# Nanobody substitutions at the surface of a YqcC-like domain

The site on this YqcC-like domain-containing protein mixes nonpolar helix and loop side chains with backbone hydrogen-bonding groups and a lysine. The chemical problem is to cover such a surface without leaving polar groups cut off from both water and a partner. Every structure and outcome here comes from computational prediction, not measurement.

Target sequence: MKQDIPLLALLDELELQMRTLGCWQHEMPSSQALASIEPFAIDTLEPQQWLQWVFLPKIRAMINAQQPLPSGFSMAAYFEQSWQQQAQFSALIAVIRRIDQEVA

Starting nanobody: EVQLVESGGGLVKPGGSLRLSCAASGFTIIDYQMAWFRQAPGKEREFVSAILYEDLTLYADSVKGRFTISRDNAKNSLYLQMNSLRAEDTAVYYCAAHDVLAPGEESTYWGQGTLVTVSS

Structure prediction before any mutation:
Amino acid sequence: MKQDIPLLALLDELELQMRTLGCWQHEMPSSQALASIEPFAIDTLEPQQWLQWVFLPKIRAMINAQQPLPSGFSMAAYFEQSWQQQAQFSALIAVIRRIDQEVA
Amino acid sequence: EVQLVESGGGLVKPGGSLRLSCAASGFTIIDYQMAWFRQAPGKEREFVSAILYEDLTLYADSVKGRFTISRDNAKNSLYLQMNSLRAEDTAVYYCAAHDVLAPGEESTYWGQGTLVTVSS
């Protein structure tokens, strides 16, 4: 049975899973990498870097400012493709799917 | 209709200053990653500066300490204060808006550009 969890709590769980998995970085990527204009910064950032340095700060700021999220937001397919056949990411992907469901 | 309109470009001597403006319509800039890019004749477009969530500001190494990006959410406008201008800053400067949360295509909007010429 799927548990009803507020979006902010799902974002906190995403961070926890990333830290547990060892893919939460201490050092910020370069300015050029962060300023990418490509979807998911696919040209300059690894998927986990985009989550940590672009997605999480942006989404948390929008929630704290009580701004509506864009309709039709969906990211799970990108991470499923990027981490294909890498079982260590299964729990992280599950959280990402739940985030997509909450913003759908 | 989404529009970004740059202004404030012109001819300036080395060491001078200019302030570029970018007026946005059809969307709210606070929801976007706002940035300045530039393209000199015969060169690829290059990153200059961006302002992200919570007013985190980013700069290319070549402009750090000389350029300052800012925004005015009430006027829905982005700015670039350019000081200590050099000949190599000569370029067309473009305002860009990138929706990092867009599901796919059309995630970036561009203005038409404003020319900055730094010459003796």

Residues are numbered sequentially along each chain, not by an antibody scheme. Every substitution is in the binder, and each mutant is compared with the reference, the best design so far, beginning with the starting nanobody.

1. What does Q33A/A102R/E106D do? It is computed to be roughly neutral, so the reference stands. In CDR1, Q33 hydrogen-bonds to the backbone of target S36, whereas alanine makes no lasting contact. CDR3 positions 102 and 106 have no stable partner before or after. The hydrogen bond therefore seems dispensable, unless the other substitutions offset its loss.

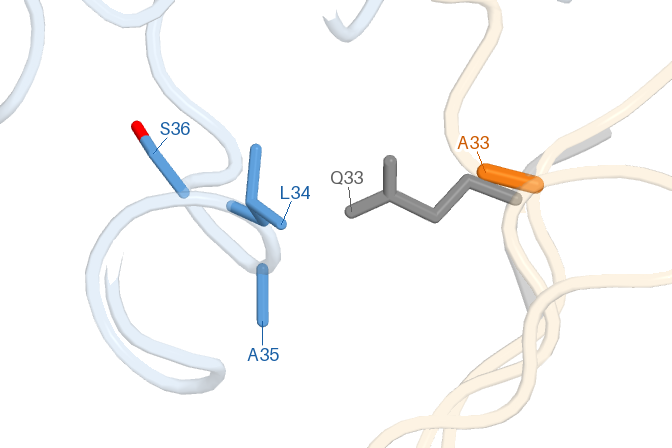
Q33A beside target L34, A35 and S36, with the old side chain in gray, the new one in orange and target residues in blue. Only one of the repeated predictions is pictured each time, with dashes for its possible hydrogen bonds; a bond that most other predictions lack is treated as absent in the text.

2. How does H98L fare in CDR3? This mutant is computed to be strongly unfavorable. H98 both rests against target I37 and hydrogen-bonds to its backbone; with leucine, the nanobody cannot be placed reliably. Leucine has neither a polar group nor a flat ring, and either loss could be responsible.

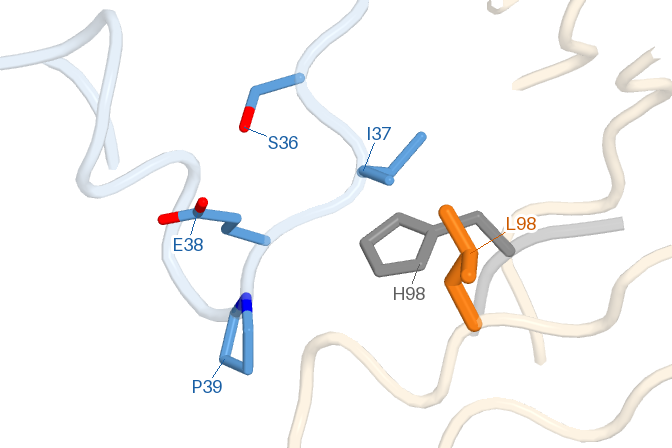
H98L with target S36, I37, E38 and P39.

3. What follows from Q33K/A102R? The pair is computed to be highly unfavorable. A complex in which Q33 bonds to target S36 gives way to an uncertain arrangement. Because A102R is tolerated in mutant 1, suspicion falls on K33, whose charge may be costly to shield from water at the interface.

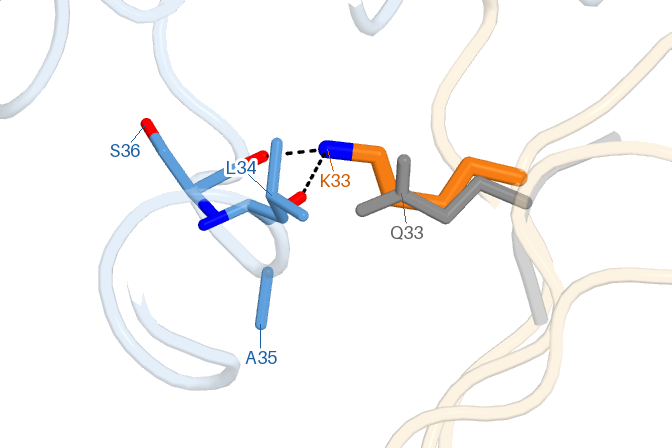
Q33K near target L34, A35 and S36.

4. Does Y32F/Y53L/T108S help or hurt? It is computed to be unfavorable by a wide margin. In the reference, binder Y32 grazes target K58, and Y53 of CDR2 bonds to the backbone of target W53 while lying against P57 and K58. Binder T108 contacts target I37 and bonds to its backbone. The mutant has no dependable binding geometry. Losing the ring and hydroxyl of Y53 is a plausible cause, but that change is not isolated.

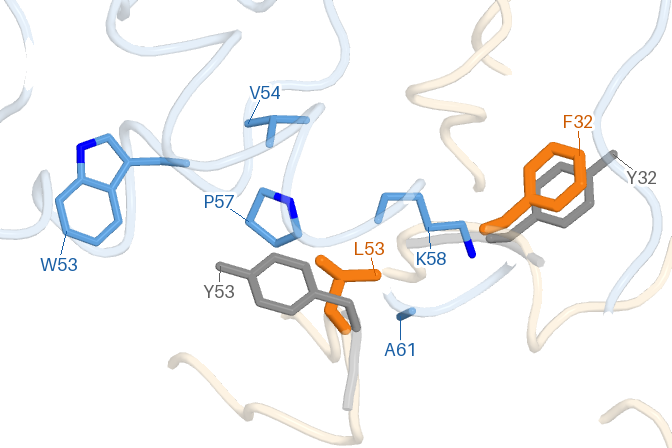
Y53L and Y32F with target W53, V54, P57, K58 and A61.

5. What happens with L58I/L101W? The result is computed to be strongly unfavorable. Binder L58, in CDR2, meets target S31 and L34, while L101, in CDR3, nestles among target F55, K58, I59, P70 and F73. The mutant's placement is too uncertain to assign new contacts. Tryptophan may be too bulky, or isoleucine's branch near the backbone may fit poorly.

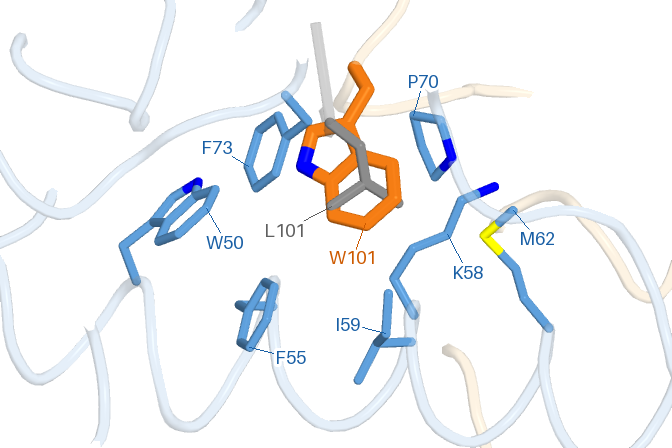
L101W among target W50, F55, K58, I59, M62, P70 and F73.

6. What is the effect of T108M alone? It is computed to be very unfavorable. Threonine offers target I37 both a backbone hydrogen bond and close contact, whereas methionine yields no well-defined complex. A long side chain without a hydroxyl probably suits this CDR3 position poorly.

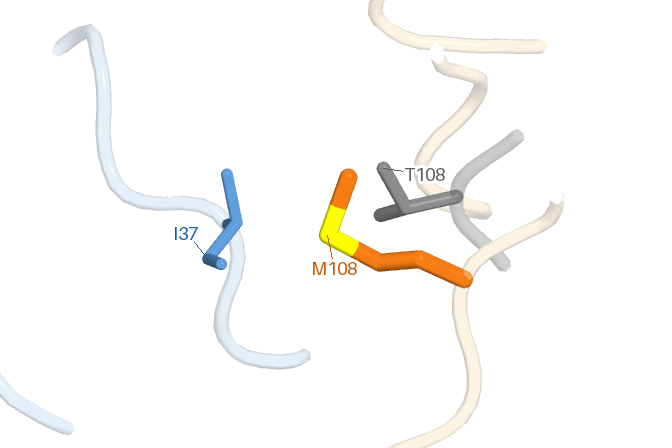
T108M next to target I37.

7. How does Y32R/Q33S/L58D compare with the reference? This combination is computed to be sharply unfavorable. The original residues brush target K58, bond to target S36 and lean on target S31 and L34, respectively; the mutant finds no convincing orientation. Putting a carboxylate against target L34 could be expensive, although the CDR1 substitutions may share the blame.

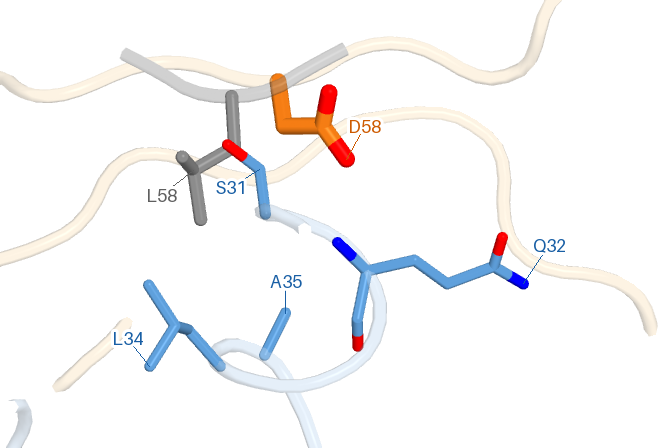
L58D with target S31, Q32, L34 and A35.

8. What comes of D31Q/S107W? These substitutions are computed to be strongly unfavorable. Binder D31 bonds through its backbone to target K58, and S107 only skims target I37. No trustworthy complex emerges for the mutant. Since glutamine retains the same backbone groups, crowding by tryptophan near I37 is a reasonable but unproven explanation.

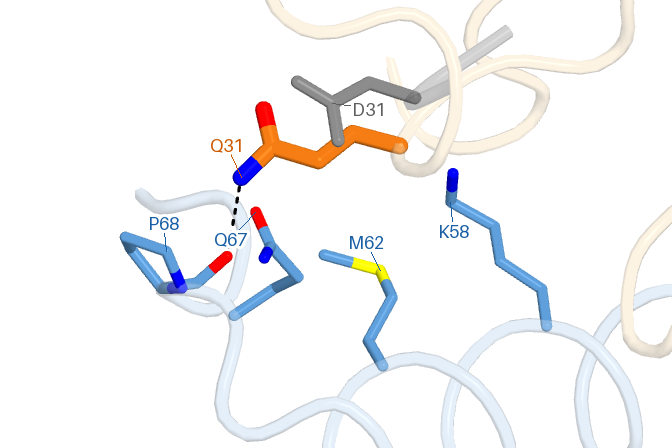
D31Q near target K58, M62, Q67 and P68.

9. Where does L58D/T108N leave the design? The mutant is computed to be highly unfavorable, and the starting nanobody remains the reference. It alters both the leucine against target S31 and L34 and the threonine against target I37, leaving the binding mode unresolved. Asparagine can hydrogen-bond but lacks threonine's methyl group. Both mutants containing L58D fare badly, yet neither tests it alone.

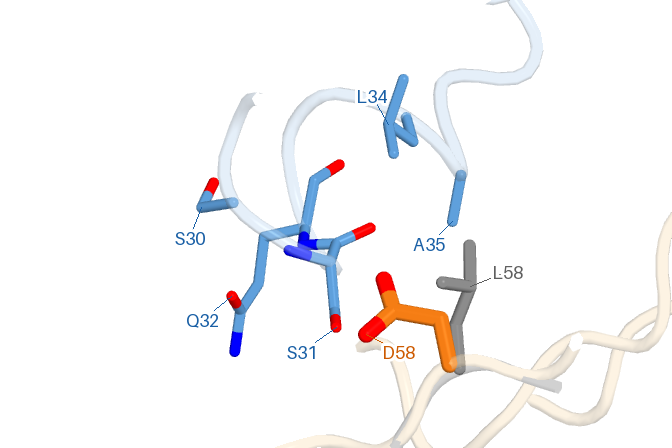
L58D, overlaid on the reference pose, with target S30, S31, Q32, L34 and A35.

10. What does Q33L do? It is computed to be favorable and becomes the reference. The hydrogen bond to target S36 is exchanged for contact with target A35. Leucine likely covers this small nonpolar patch without the cost of stripping water from an amide. That reading fits the tolerance of alanine in mutant 1 and the poor showing of mutants carrying lysine or serine here.

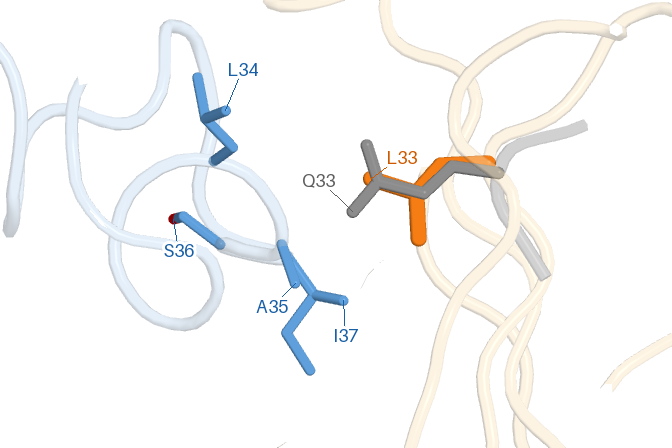
Q33L beside target L34, A35, S36 and I37.

11. With L33 in place, how does H98K fare? The substitution is computed to be unfavorable and is dropped. Lysine still lies against target I37 but loses histidine's bond to its backbone. Together with H98L, this suggests that the compact polar ring provides a fit that neither aliphatic chain reproduces.

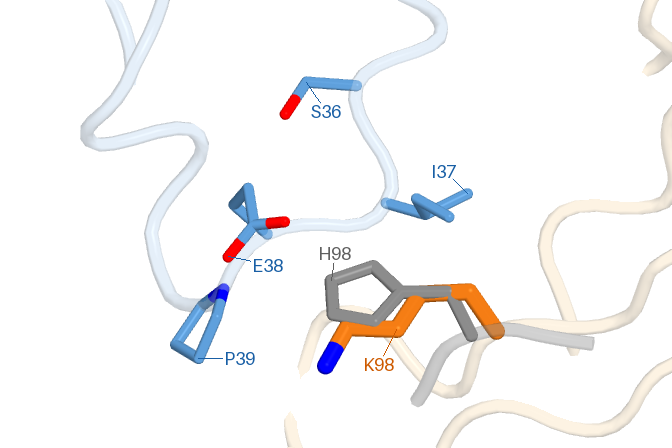
H98K with target S36, I37, E38 and P39.

12. What is the effect of L101F? It is computed to be about neutral, leaving the reference unchanged. Here L101 touches target F55, K58, M62 and P70. Phenylalanine keeps these and adds I59 and F73, but binder V100 loses its contact with target K58. The gain and loss may cancel.

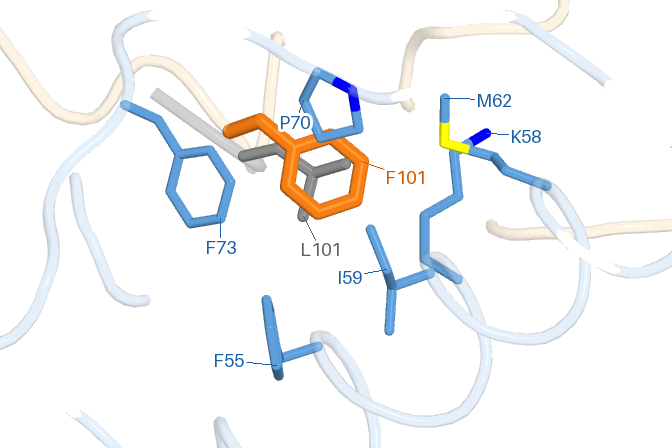
L101F among target F55, K58, I59, M62, P70 and F73.

13. What about L101F/P103F/G104T? This CDR3 mutant is computed to be favorable, and all three substitutions enter the reference. F101 again adds target I59 and F73. Where P103 meets target P39 and F40, F103 reaches target F40, W50, F73, S74 and M75. Position 104 has no persistent contact either way. As L101F alone is neutral, the gain plausibly comes from F103 joining this largely aromatic cluster, though the substitutions may cooperate.

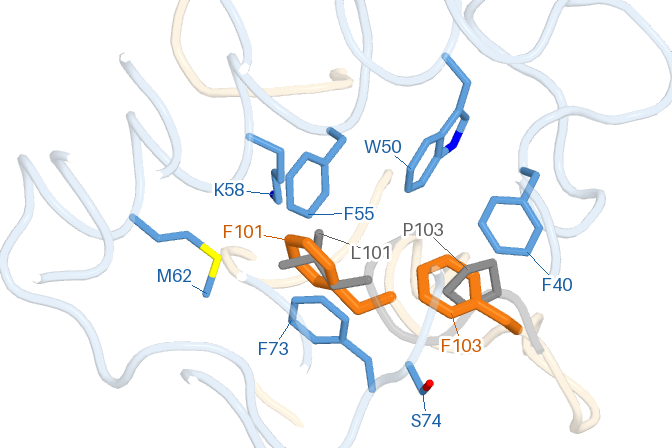
L101F and P103F with target F40, W50, F55, K58, M62, F73 and S74.

14. How does D31K/A102K compare? The pair is computed to be favorable and is carried forward. In the outgoing reference, D31 only grazes target K58, M62 and Q67; K31 settles against target M62 and P68, presumably using its hydrocarbon stem. Position 102 just brushes target P39 before and after. The contacts point toward K31, but do not separate its effect from that of K102 or the added positive charge.

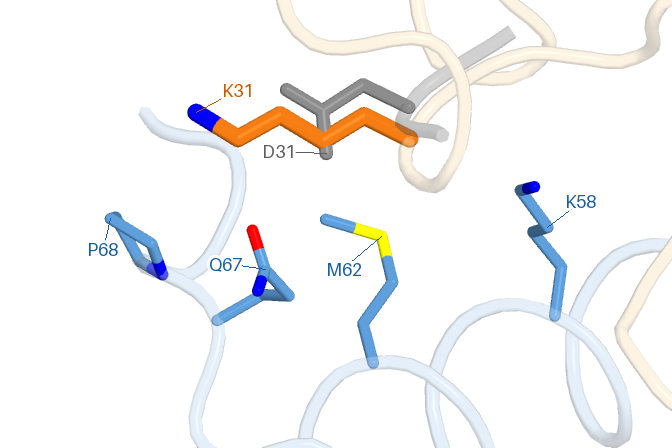
D31K near target K58, M62, Q67 and P68.

15. What follows from K31Q/Y32D/T104I? It is computed to be unfavorable, so the reference holds. Q31 keeps target M62 and gains a backbone hydrogen bond to target K58, but gives up P68. The backbone bond that Y32 makes to K58 in this reference dwindles to a light touch with D32, and binder V100 loses K58 too. I104 drops threonine's faint contact with target P39. Thinner packing may explain the result; an acid near the target's lysine does not guarantee a salt bridge.

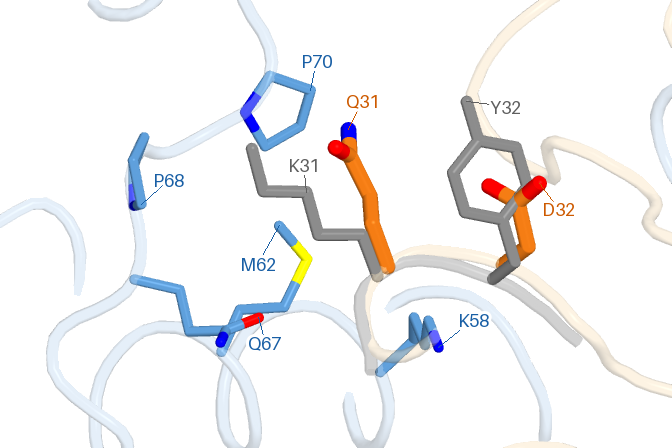
K31Q and Y32D with target K58, M62, Q67, P68 and P70.

16. What does H98F/F101L do? The mutant is computed to be strongly unfavorable and is set aside. In the reference, H98 rests on target I37 and F101 fills the patch around target F55 and F73; the mutant cannot be positioned with confidence. Leucine at 101 is tolerated earlier, making H98F the likelier cause. H98 shows no hydrogen bond in this reference, so its size or polarity may matter beyond that bond.

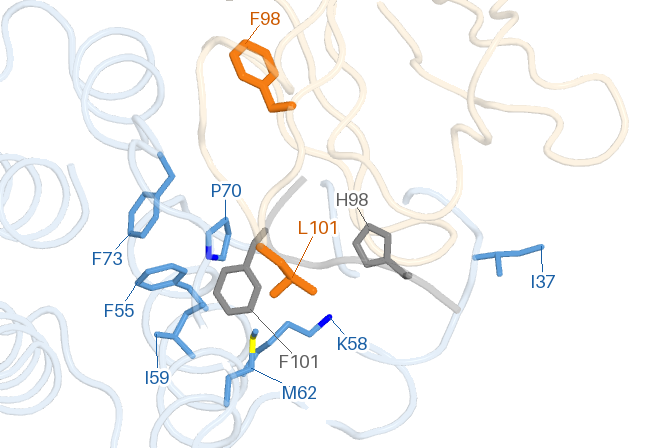
F101L and H98F with target I37, F55, K58, I59, M62, P70 and F73.

The best design overall is mutant 14, carrying D31K/Q33L/L101F/A102K/P103F/G104T. It is computed to be far more favorable than the start, and its interface is confidently predicted.

Final sequence: EVQLVESGGGLVKPGGSLRLSCAASGFTIIKYLMAWFRQAPGKEREFVSAILYEDLTLYADSVKGRFTISRDNAKNSLYLQMNSLRAEDTAVYYCAAHDVFKFTEESTYWGQGTLVTVSS

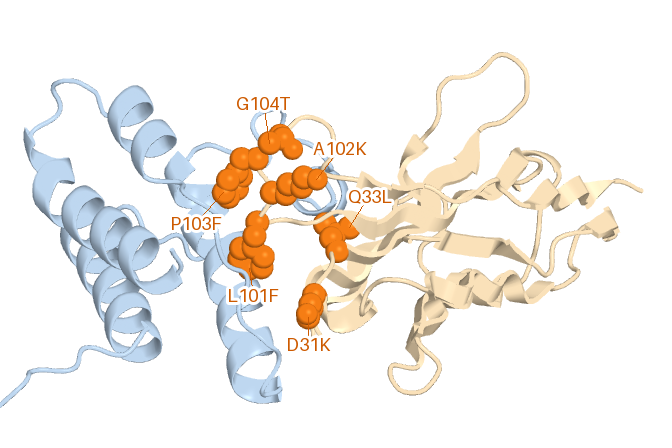
The whole final complex, with the target in pale blue, the binder in pale orange and side chains that differ from the start as orange spheres.

The predictions favor a binder that covers the target's nonpolar cluster with CDR3: leucine or phenylalanine at 101 against target F55, M62 and P70, and phenylalanine at 103, tested only alongside F101 and T104, against target F40, W50, F73 and M75. They also favor surrounding target I37 with binder H98, T108 and framework F37 and W110, keeping the compact, polar side chains at 98 and 108.

Elsewhere, the preferred design places binder L33, F47 and L58 around target A35. Binder Y53 and V100 lie against target K58, which hydrogen-bonds to the binder's backbone, though the like charge of binder R71 sits close by. A long side chain such as lysine at binder position 31 appears to suit target M62 and P68.

The clearest things to avoid, by these predictions, are leucine or lysine at binder position 98 and methionine at 108. Phenylalanine at 98, lysine at 33, aspartate at 58, tryptophan at 101 or 107, and replacement of binder Y32 or Y53 are also suspect, although each appears only in combination with other substitutions.